The target is a putative TetR-family transcriptional regulator from Actinomycetes.

Target sequence: MTDTTRRPATRDKERTRQAVIAATERLVQERGMRFSIADVAAAAEISKGGVLYHFTNRDALLVAVVEHAIARFHSEVMRHTDITENRAGKLLRGYVRALCGGSDEAVQVFAPFTHWAGIEEIPEIAELLRADAAWWRTALLDDGLPAARTHSVRFAAEGVAAAITTEIAYITADDLALTRAALLELAEPDPA

Starting binder sequence: SEEEEERLRDLRILLFLIKKAMKFGSPSFMNIFIRAFMVNVDDEEVIEKLEKALESGDKDDYAIAIEALEEYIDDFEDEIDDDDDD

Backbone model:
């Protein structure tokens, strides 16, 4: 894919970088970790040299894919968060909404054991995933609810997302709706 | 327009995430969200400030970048309001 318009060179460079990331993400979803730089180049419709211009090697590309997935997950949670409310638990409620049936995208990105199996063997990615988990821990504990309740609701919502993607724990639309409602209620501040 | 309102909302979400990453002292997460924002920016001066922050990792350069993003969003919001008048 080549630049087809007179645009700032920096903006075109970043758009190409993102297109390579998106093509790689699709390949990972289809084939798991079994792909080459040549496969990415073909899927992104650019040369191998074009891919390597943006990413020194396959691991560097996978780090960028994980960074992109992290950004998308954070954005999806925020789309389900009412940032205008001043009540404790607002971020946790957005987290529940996104993971418990509100966002197919958030569920797909969140479930690394089912769609991203083996990617954490790359040390930089293991560190990124640990840092993201720590980020969410900090953000959710800063959300005004008691720590034990926050952890309980967080881990339950994460379990629901895993159940949706793994099919090990069959979950119906009605089960999902009941569970989401129960978790949202637990994510409310106590009555005054 | 509806597309412009959606874009404004997306930009606000990304700026919020950048500021939260700064509060948590997380430069790698700031860079992740700055790159996501950069795809949506068409102002060369703003892009140059974002690139400088990504390259340096300097706290002062991040602060300059955040201020530029705030101004970009304010300008974009003003453009939507002007277009929607009458």
């Amino acid at each position: 894919m080549t630049d087809t318009t007179r645009r700032p060179a920096t903006r075109d460079k970043e758009r190409t970088r993102q297109a390579v990331i998106a093509a790689t993400e699709r390949l990972v979803q289809e084939r798991g970790m079994r792909f080459s730089i040549a496969d990415v180049a073909a899927a992104a419709e650019i040369s191998k040299g074009g891919v390597l211009y943006h990413f020194t090697n396959r691991d560097a590309l996978l780090v960028a894919v994980v960074e992109h997935a992290i950004a998308r997950f954070h954005s999806e949670v925020m789309r389900h968060t009412d940032i205008t409310e001043n009540r404790a638990g607002k971020l946790l409620r957005g987290y529940v909404r996104a993971l418990c049936g509100g966002s197919d995208e958030a569920v797909q990105v969140f479930a690394p054991f089912t769609h991203w199996a083996g990617i954490e063997e790359i040390p930089e990615i293991a560190e990124l995933l640990r840092a993201d988990a720590a980020w969410w821990r900090t953000a959710l504990l800063d959300d005004g609810l008691p720590a034990a309740r926050t952890h309980s609701v967080r881990f339950a919502a994460e379990g629901v997302a895993a159940a949706i993607t793994t099919e090990i724990a069959y979950i119906t639309a009605d089960d999902l709706a009941l569970t989401r409602a129960a978790l949202l209620e637990l994510a409310e501040p106590d009555p005054a | 327009s509806e597309e412009e309102e959606e874009r404004l909302r997306d930009l606000r979400i990304l700026l919020f995430l950048i500021k939260k990453a700064m509060k948590f002292g997380s430069p790698s997460f700031m860079n992740i969200f700055i790159r996501a924002f950069m795809v949506n920016v068409d102002d060369e001066e703003v892009i140059e400030k974002l690139e400088k922050a990504l390259e340096s990792g300097d706290k002062d350069d991040y602060a300059i970048a955040i201020e530029a993003l705030e101004e970009y969003i304010d300008d974009f919001e003003d453009e939507i309001d002007d277009d929607d008048d009458d």

Every structure and outcome here is a computational prediction, not a laboratory measurement.

The starting design serves as the reference for the first mutant, which combines I13V and I32F. The binder's Ile13, in helix 1, packs against the target's Ser75, Met78 and Arg79, while its Ile32, in helix 2, meets the target's Glu67 and Ala71. The pair gives a much worse predicted binder, with no reliable pose, and is dropped. Valine may leave a gap, or phenylalanine may crowd the target's helix.

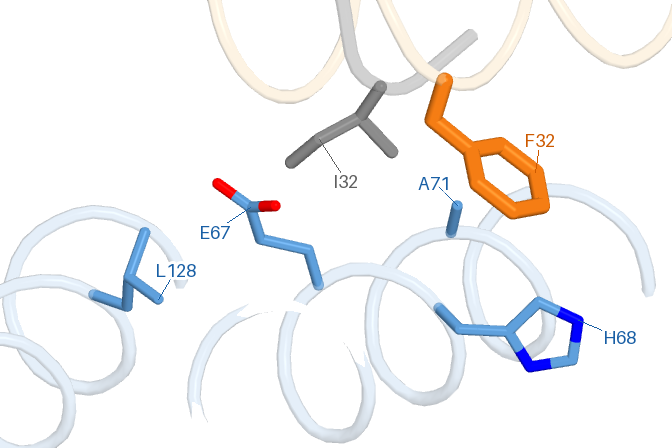
I32F near the target's Glu67, His68, Ala71 and Leu128, with the old side chain in gray, the new one in orange and target residues in blue. In every panel, a dashed line is a polar contact in that particular model; the text goes by what most predictions agree on, which may be fewer bonds.

F33I replaces a helix 2 ring that rests on the target's Ala71 and His74. Predicted association is disfavored relative to the reference, so Phe33 stays. The mutant cannot be placed with confidence. Since this is the only replacement, the result suggests that a shorter, branched side chain cannot cover the surface as the flat ring does, although both are hydrophobic.

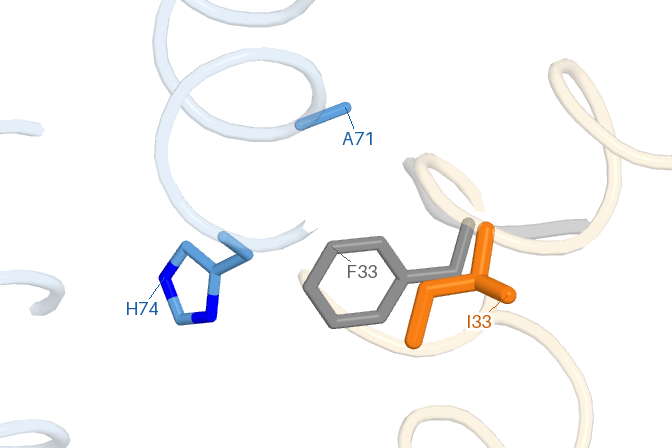
F33I beside the target's Ala71 and His74.

The next mutant carries L17I, K23R, R35W and E51K. Binder Leu17 touches the target's His74, and Lys23 has no steady partner. Binder Arg35 forms a salt bridge with the target's Glu14 while lying against the like-charged Arg17, and Glu51, in helix 3, touches the target's Thr10. The modelled interaction suffers greatly, and the set is discarded. No dependable pose emerges. Losing the salt bridge could contribute, but the replacements cannot be judged separately.

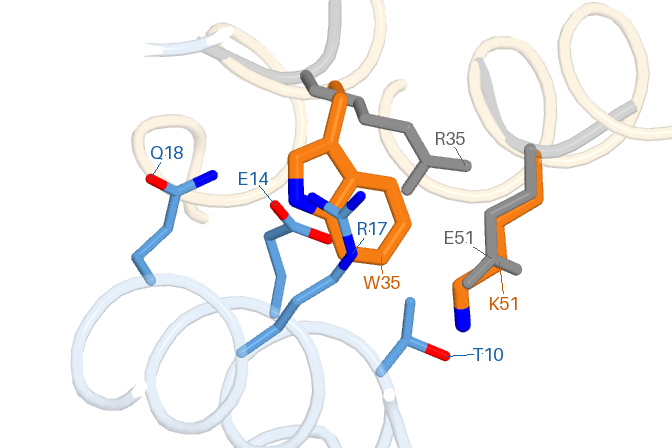
R35W and E51K, laid onto the earlier design's pose, with the target's Thr10, Glu14, Arg17 and Gln18.

F16I, L17E, I32F and R35E alter the binder residues that contact the target's Met78, His74, Glu67 and Ala71, and Glu14 and Arg17, respectively. In the computed complex, this mutant binds far less favorably than the reference, which is retained. Its placement is uncertain. Glu17 may bring a costly charge into a packed site, and Glu35 could repel the target's Glu14.

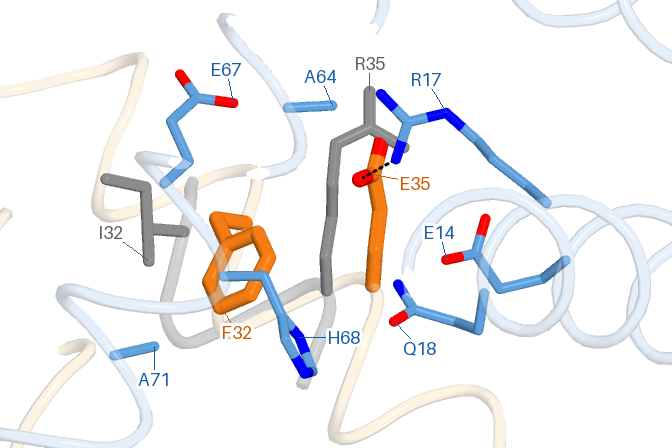
I32F and R35E among the target's Glu14, Arg17, Gln18, Ala64, Glu67, His68 and Ala71.

Another mutant joins R9Y, I13Y, F29E and E51H. Binder Arg9 lies against the target's Arg79, Ile13 against Ser75, Met78 and Arg79, and Glu51 against Thr10. Binder Phe29, in helix 2, covers the target's Ala131, Asp132 and Trp135. Predicted engagement fades, and the reference stands. There is no trustworthy pose to inspect, though exchanging a nonpolar ring for a carboxylate beside Asp132 is one plausible cost.

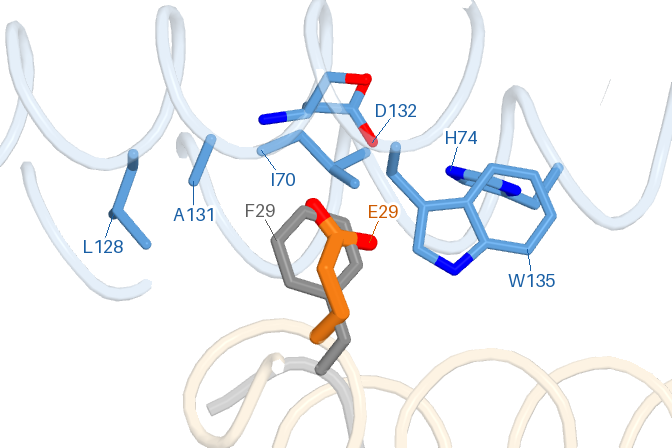
F29E with the target's Ile70, His74, Leu128, Ala131, Asp132 and Trp135.

F24Q replaces a helix 1 ring that packs on the target's Trp135 and Thr138. After this replacement, the predicted affinity is much higher, and the mutant becomes the reference. Gln24 hydrogen-bonds to Trp135, and farther away the binder's Glu44 gains packing and hydrogen bonds with the target's Thr10. The gain belongs to this single replacement. A flexible amide apparently suits the site better than a rigid ring, and may let the whole binder settle differently.

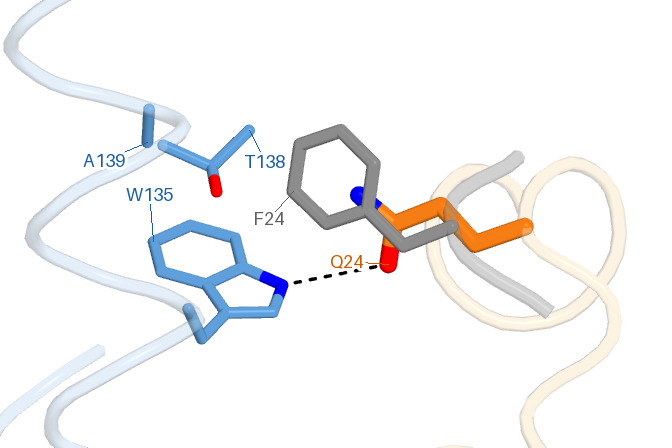
F24Q next to the target's Trp135, Thr138 and Ala139.

I13Q, Q24I, F33S and D42Y come next. Binder Ile13 packs on the target's Ser75, Met78 and Arg79, Gln24 bonds to Trp135, and Phe33 rests on Ala71 and His74. The backbone of Asp42, in a binder loop, hydrogen-bonds to the target's Arg11. The result is a far worse predicted binder, and it is set aside.

The pose shifts, with Gln13 bonding to the backbone of Met78, Tyr42 bonding to Arg11, and binder Lys20 forming a salt bridge with the target's Asp142. However, Ile24 offers only packing, Ser33 has no steady contact, and binder Arg9 leaves Arg79. The new polar contacts seem unable to repay these losses.

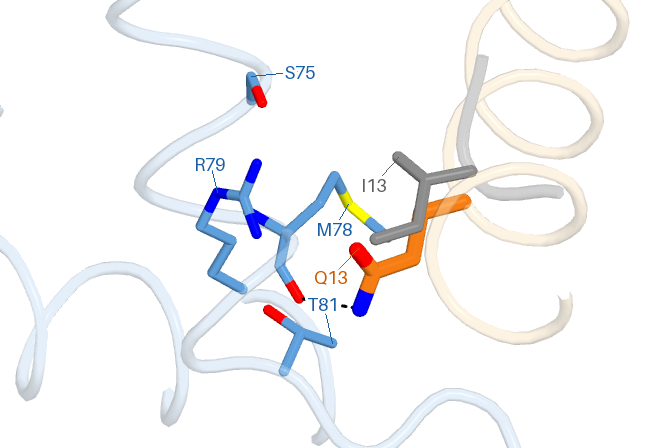
I13Q with the target's Ser75, Met78, Arg79 and Thr81.

The following mutant carries S26N, P27N, F29M and R35K. Binder Ser26, in a loop, and Pro27, at the start of helix 2, have no steady target contacts. Phe29 covers the target's Ala131, Asp132 and Trp135, and Arg35 pairs with Glu14 close to Arg17. Predicted association is favored over the reference, and all four replacements are carried forward.

In a shifted pose, Asn26 hydrogen-bonds to the backbone of Ala131, while Asn27 remains free. Met29 keeps the ring's partners and also reaches the target's Ile70 and His74, and Lys35 pairs with the target's Glu67. Binder Gln24 now bonds to the backbone of Trp135, and Phe33 loses Ala71. Methionine's flexibility and relief from the repulsion of Arg17 may both help, but neither is tested alone.

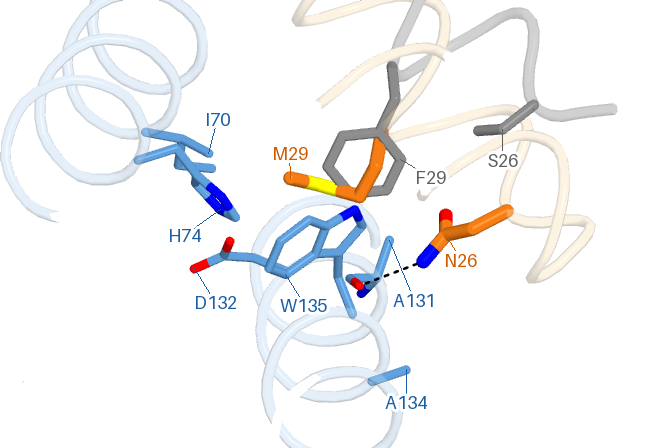
F29M and S26N with the target's Ile70, His74, Ala131, Asp132, Ala134 and Trp135.

E67K reverses the charge of the binder's own Glu67, a helix 4 residue with no steady target contact. The modelled interaction is essentially unaffected, and the reference is kept. Lys67 finds no partner either, so charge here probably matters little to the interface.

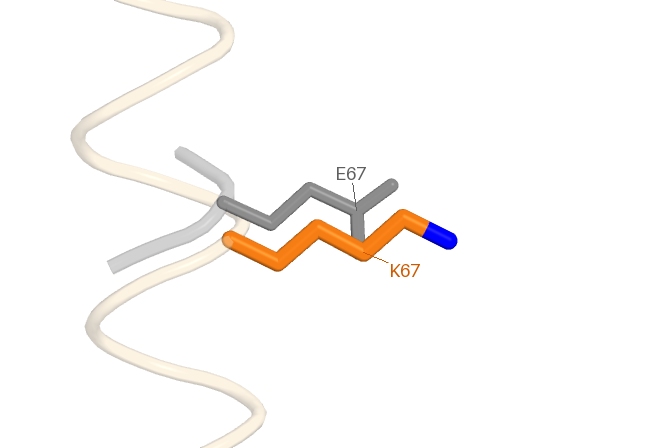
E67K on the binder, with no target residue close enough to be drawn.

S28K and V39P both fall in helix 2, where Ser28 grazes the target's Ala131 and Val39 packs on Gln18. In the computed complex, the mutant binds about as favorably as the reference and is not adopted. Lys28 forms a salt bridge with the target's Glu127 and packs on Leu128 and Ala131. Pro39 has no steady contact, however, and the backbone of binder Val41 loses its hydrogen bond to the target's Arg6. Gains and losses may cancel.

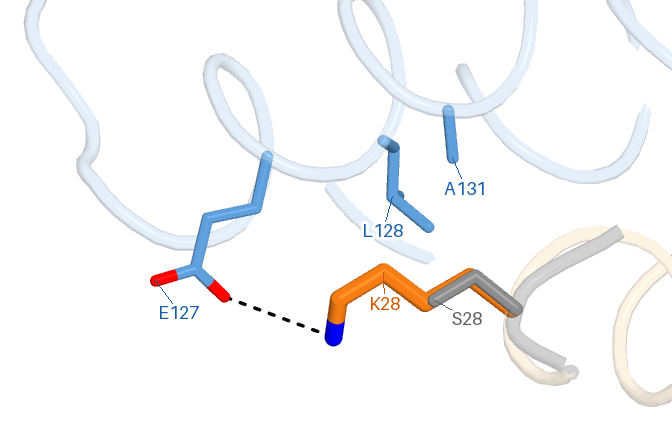
S28K beside the target's Glu127, Leu128 and Ala131.

F16E, N26F, M29V and I32R are tested together. Binder Phe16 packs on the target's Met78 and Ile83, and Asn26 bonds to Ala131. Met29 reaches from the target's Ile70 and His74 across to Ala131, Asp132 and Trp135, while Ile32 touches Glu67, Ile70, Ala71 and Leu128. Predicted engagement fades sharply, and the mutant is rejected. No convincing pose is found, perhaps because charges enter largely nonpolar sites while valine falls short of methionine's reach.

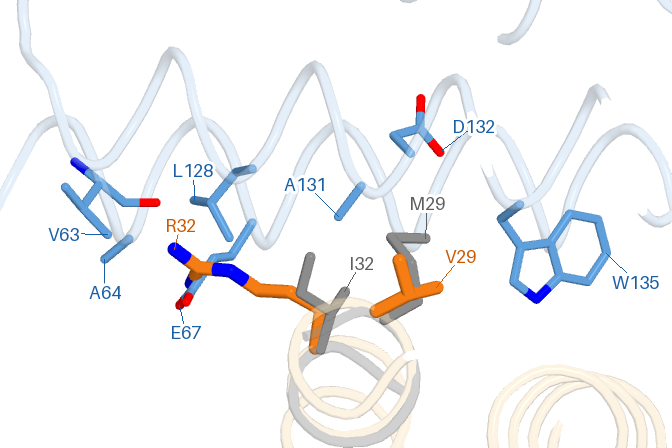
I32R and M29V, laid onto the earlier design's pose, with the target's Val63, Ala64, Glu67, Leu128, Ala131, Asp132 and Trp135.

D42H changes a binder loop residue that only brushes the target's Thr4 and Arg6. The predicted affinity is about the same afterward, so Asp42 stays. His42 makes similarly faint contact with the target's Thr5, Arg6 and Arg11, suggesting that neither side chain contributes much.

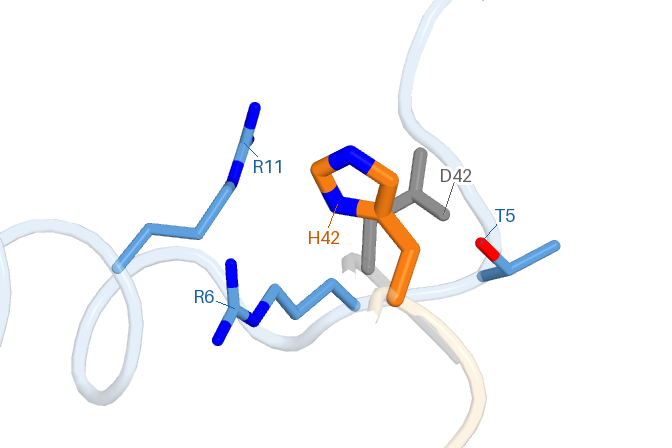
D42H near the target's Thr5, Arg6 and Arg11.

A21S is paired with V39P. Binder Ala21, in helix 1, lies just within reach of the target's Trp135, and Val39 packs on Gln18. The pair makes a better predicted binder, which becomes the reference. Ser21 hydrogen-bonds to Trp135, Pro39 packs on the target's Glu14, and binder Phe33 regains Ala71. Because V39P brought no gain alongside S28K, the small hydroxyl group is an attractive explanation. Proline sits differently here, though, so the credit remains with the pair.

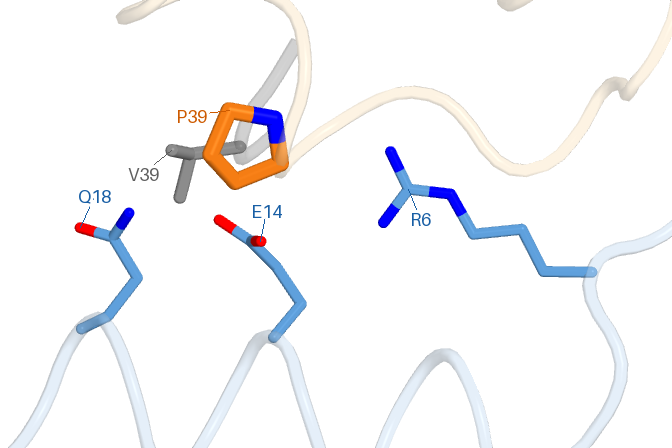
V39P with the target's Arg6, Glu14 and Gln18.

The next mutant combines Q24Y, N26F, F33M and E44Q. Binder Gln24 and Asn26 bond to the target backbone at Trp135 and Ala131, respectively. Phe33 packs on the target's Ala71, His74 and Trp135, and Glu44 lightly touches Thr4, Arg6 and Arg7. Predicted association is disfavored relative to the reference, which remains in place.

Tyr24 bonds instead to the target's Asp142, Phe26 packs on Ala134 and Trp135, Met33 loses Trp135, and Gln44 only skims Thr5. Binder Lys23 gains a salt bridge with Asp142, but Ile32 loses the target's Leu128. Extra aromatic surface appears to be a poor trade for the amides' backbone bonds, although the thinner packing along helix 2 may matter too.

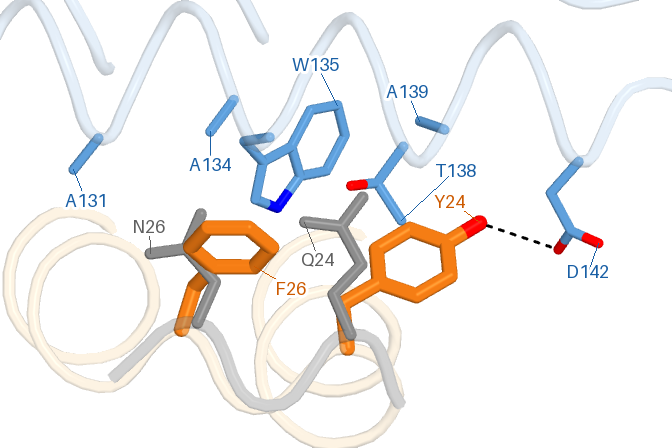
Q24Y and N26F with the target's Ala131, Ala134, Trp135, Thr138, Ala139 and Asp142.

K20M removes the charge from a helix 1 residue that packs on the target's Trp135 and Ala139. The modelled interaction is largely unaffected, and Lys20 is retained. Met20 touches the same residues, which suggests that the long nonpolar portion common to both side chains does the work.

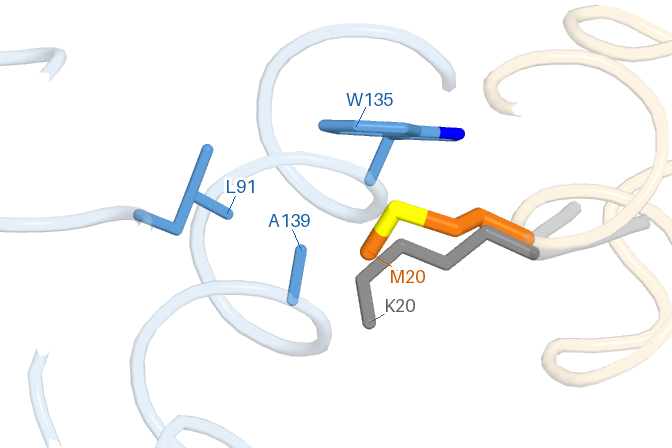
K20M beside the target's Leu91, Trp135 and Ala139.

The best design overall is therefore the A21S and V39P mutant, which also inherits F24Q, S26N, P27N, F29M and R35K. It is predicted to bind far better than the starting design, with a confidently modelled interface.

Final binder sequence: SEEEEERLRDLRILLFLIKKSMKQGNNSMMNIFIKAFMPNVDDEEVIEKLEKALESGDKDDYAIAIEALEEYIDDFEDEIDDDDDD

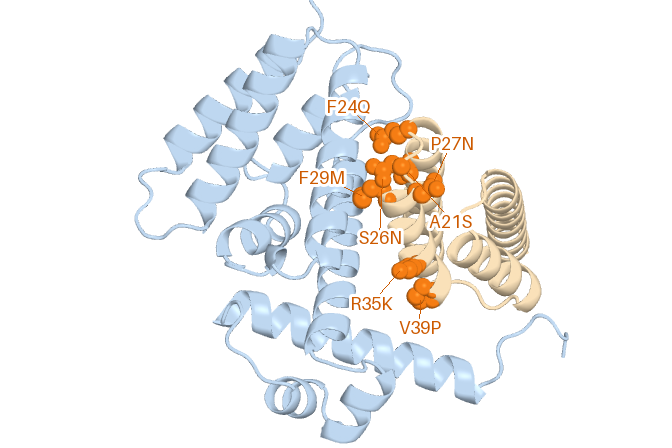
The whole final complex, with the target in pale blue, the binder in pale orange and the side chains that differ from the start as orange spheres.

For this target, the predictions favor a nonpolar core on binder helices 1 and 2. Ile13, Phe16 and Leu17 cover the target's surface around Met78, while Met29, Ile32 and Phe33 pack across the region from Ile70 and Ala71 to Leu128 and Trp135. Around the target's Trp135 and Ala131, they favor modestly sized hydrogen-bonding side chains at binder positions 21, 24 and 26, with a long chain, charged or neutral, at 20. The firmest evidence is for glutamine at 24 and phenylalanine at 33, each supported by a single replacement.

At the edges, the favored design pairs binder Asp10 with the target's Arg79 and Lys35 with Glu67, and holds the target's Arg6 through the backbone of binder residues 38, 41 and 42. Binder positions 42 and 67 tolerate the side chains tried alone there. The predictions discourage a ring at 24 and a short branched residue at 33. Less certainly, since these came only in combinations, they also discourage a ring at 26, bulkier residues at 32, charges in the nonpolar core, and peripheral salt bridges gained at the expense of central packing.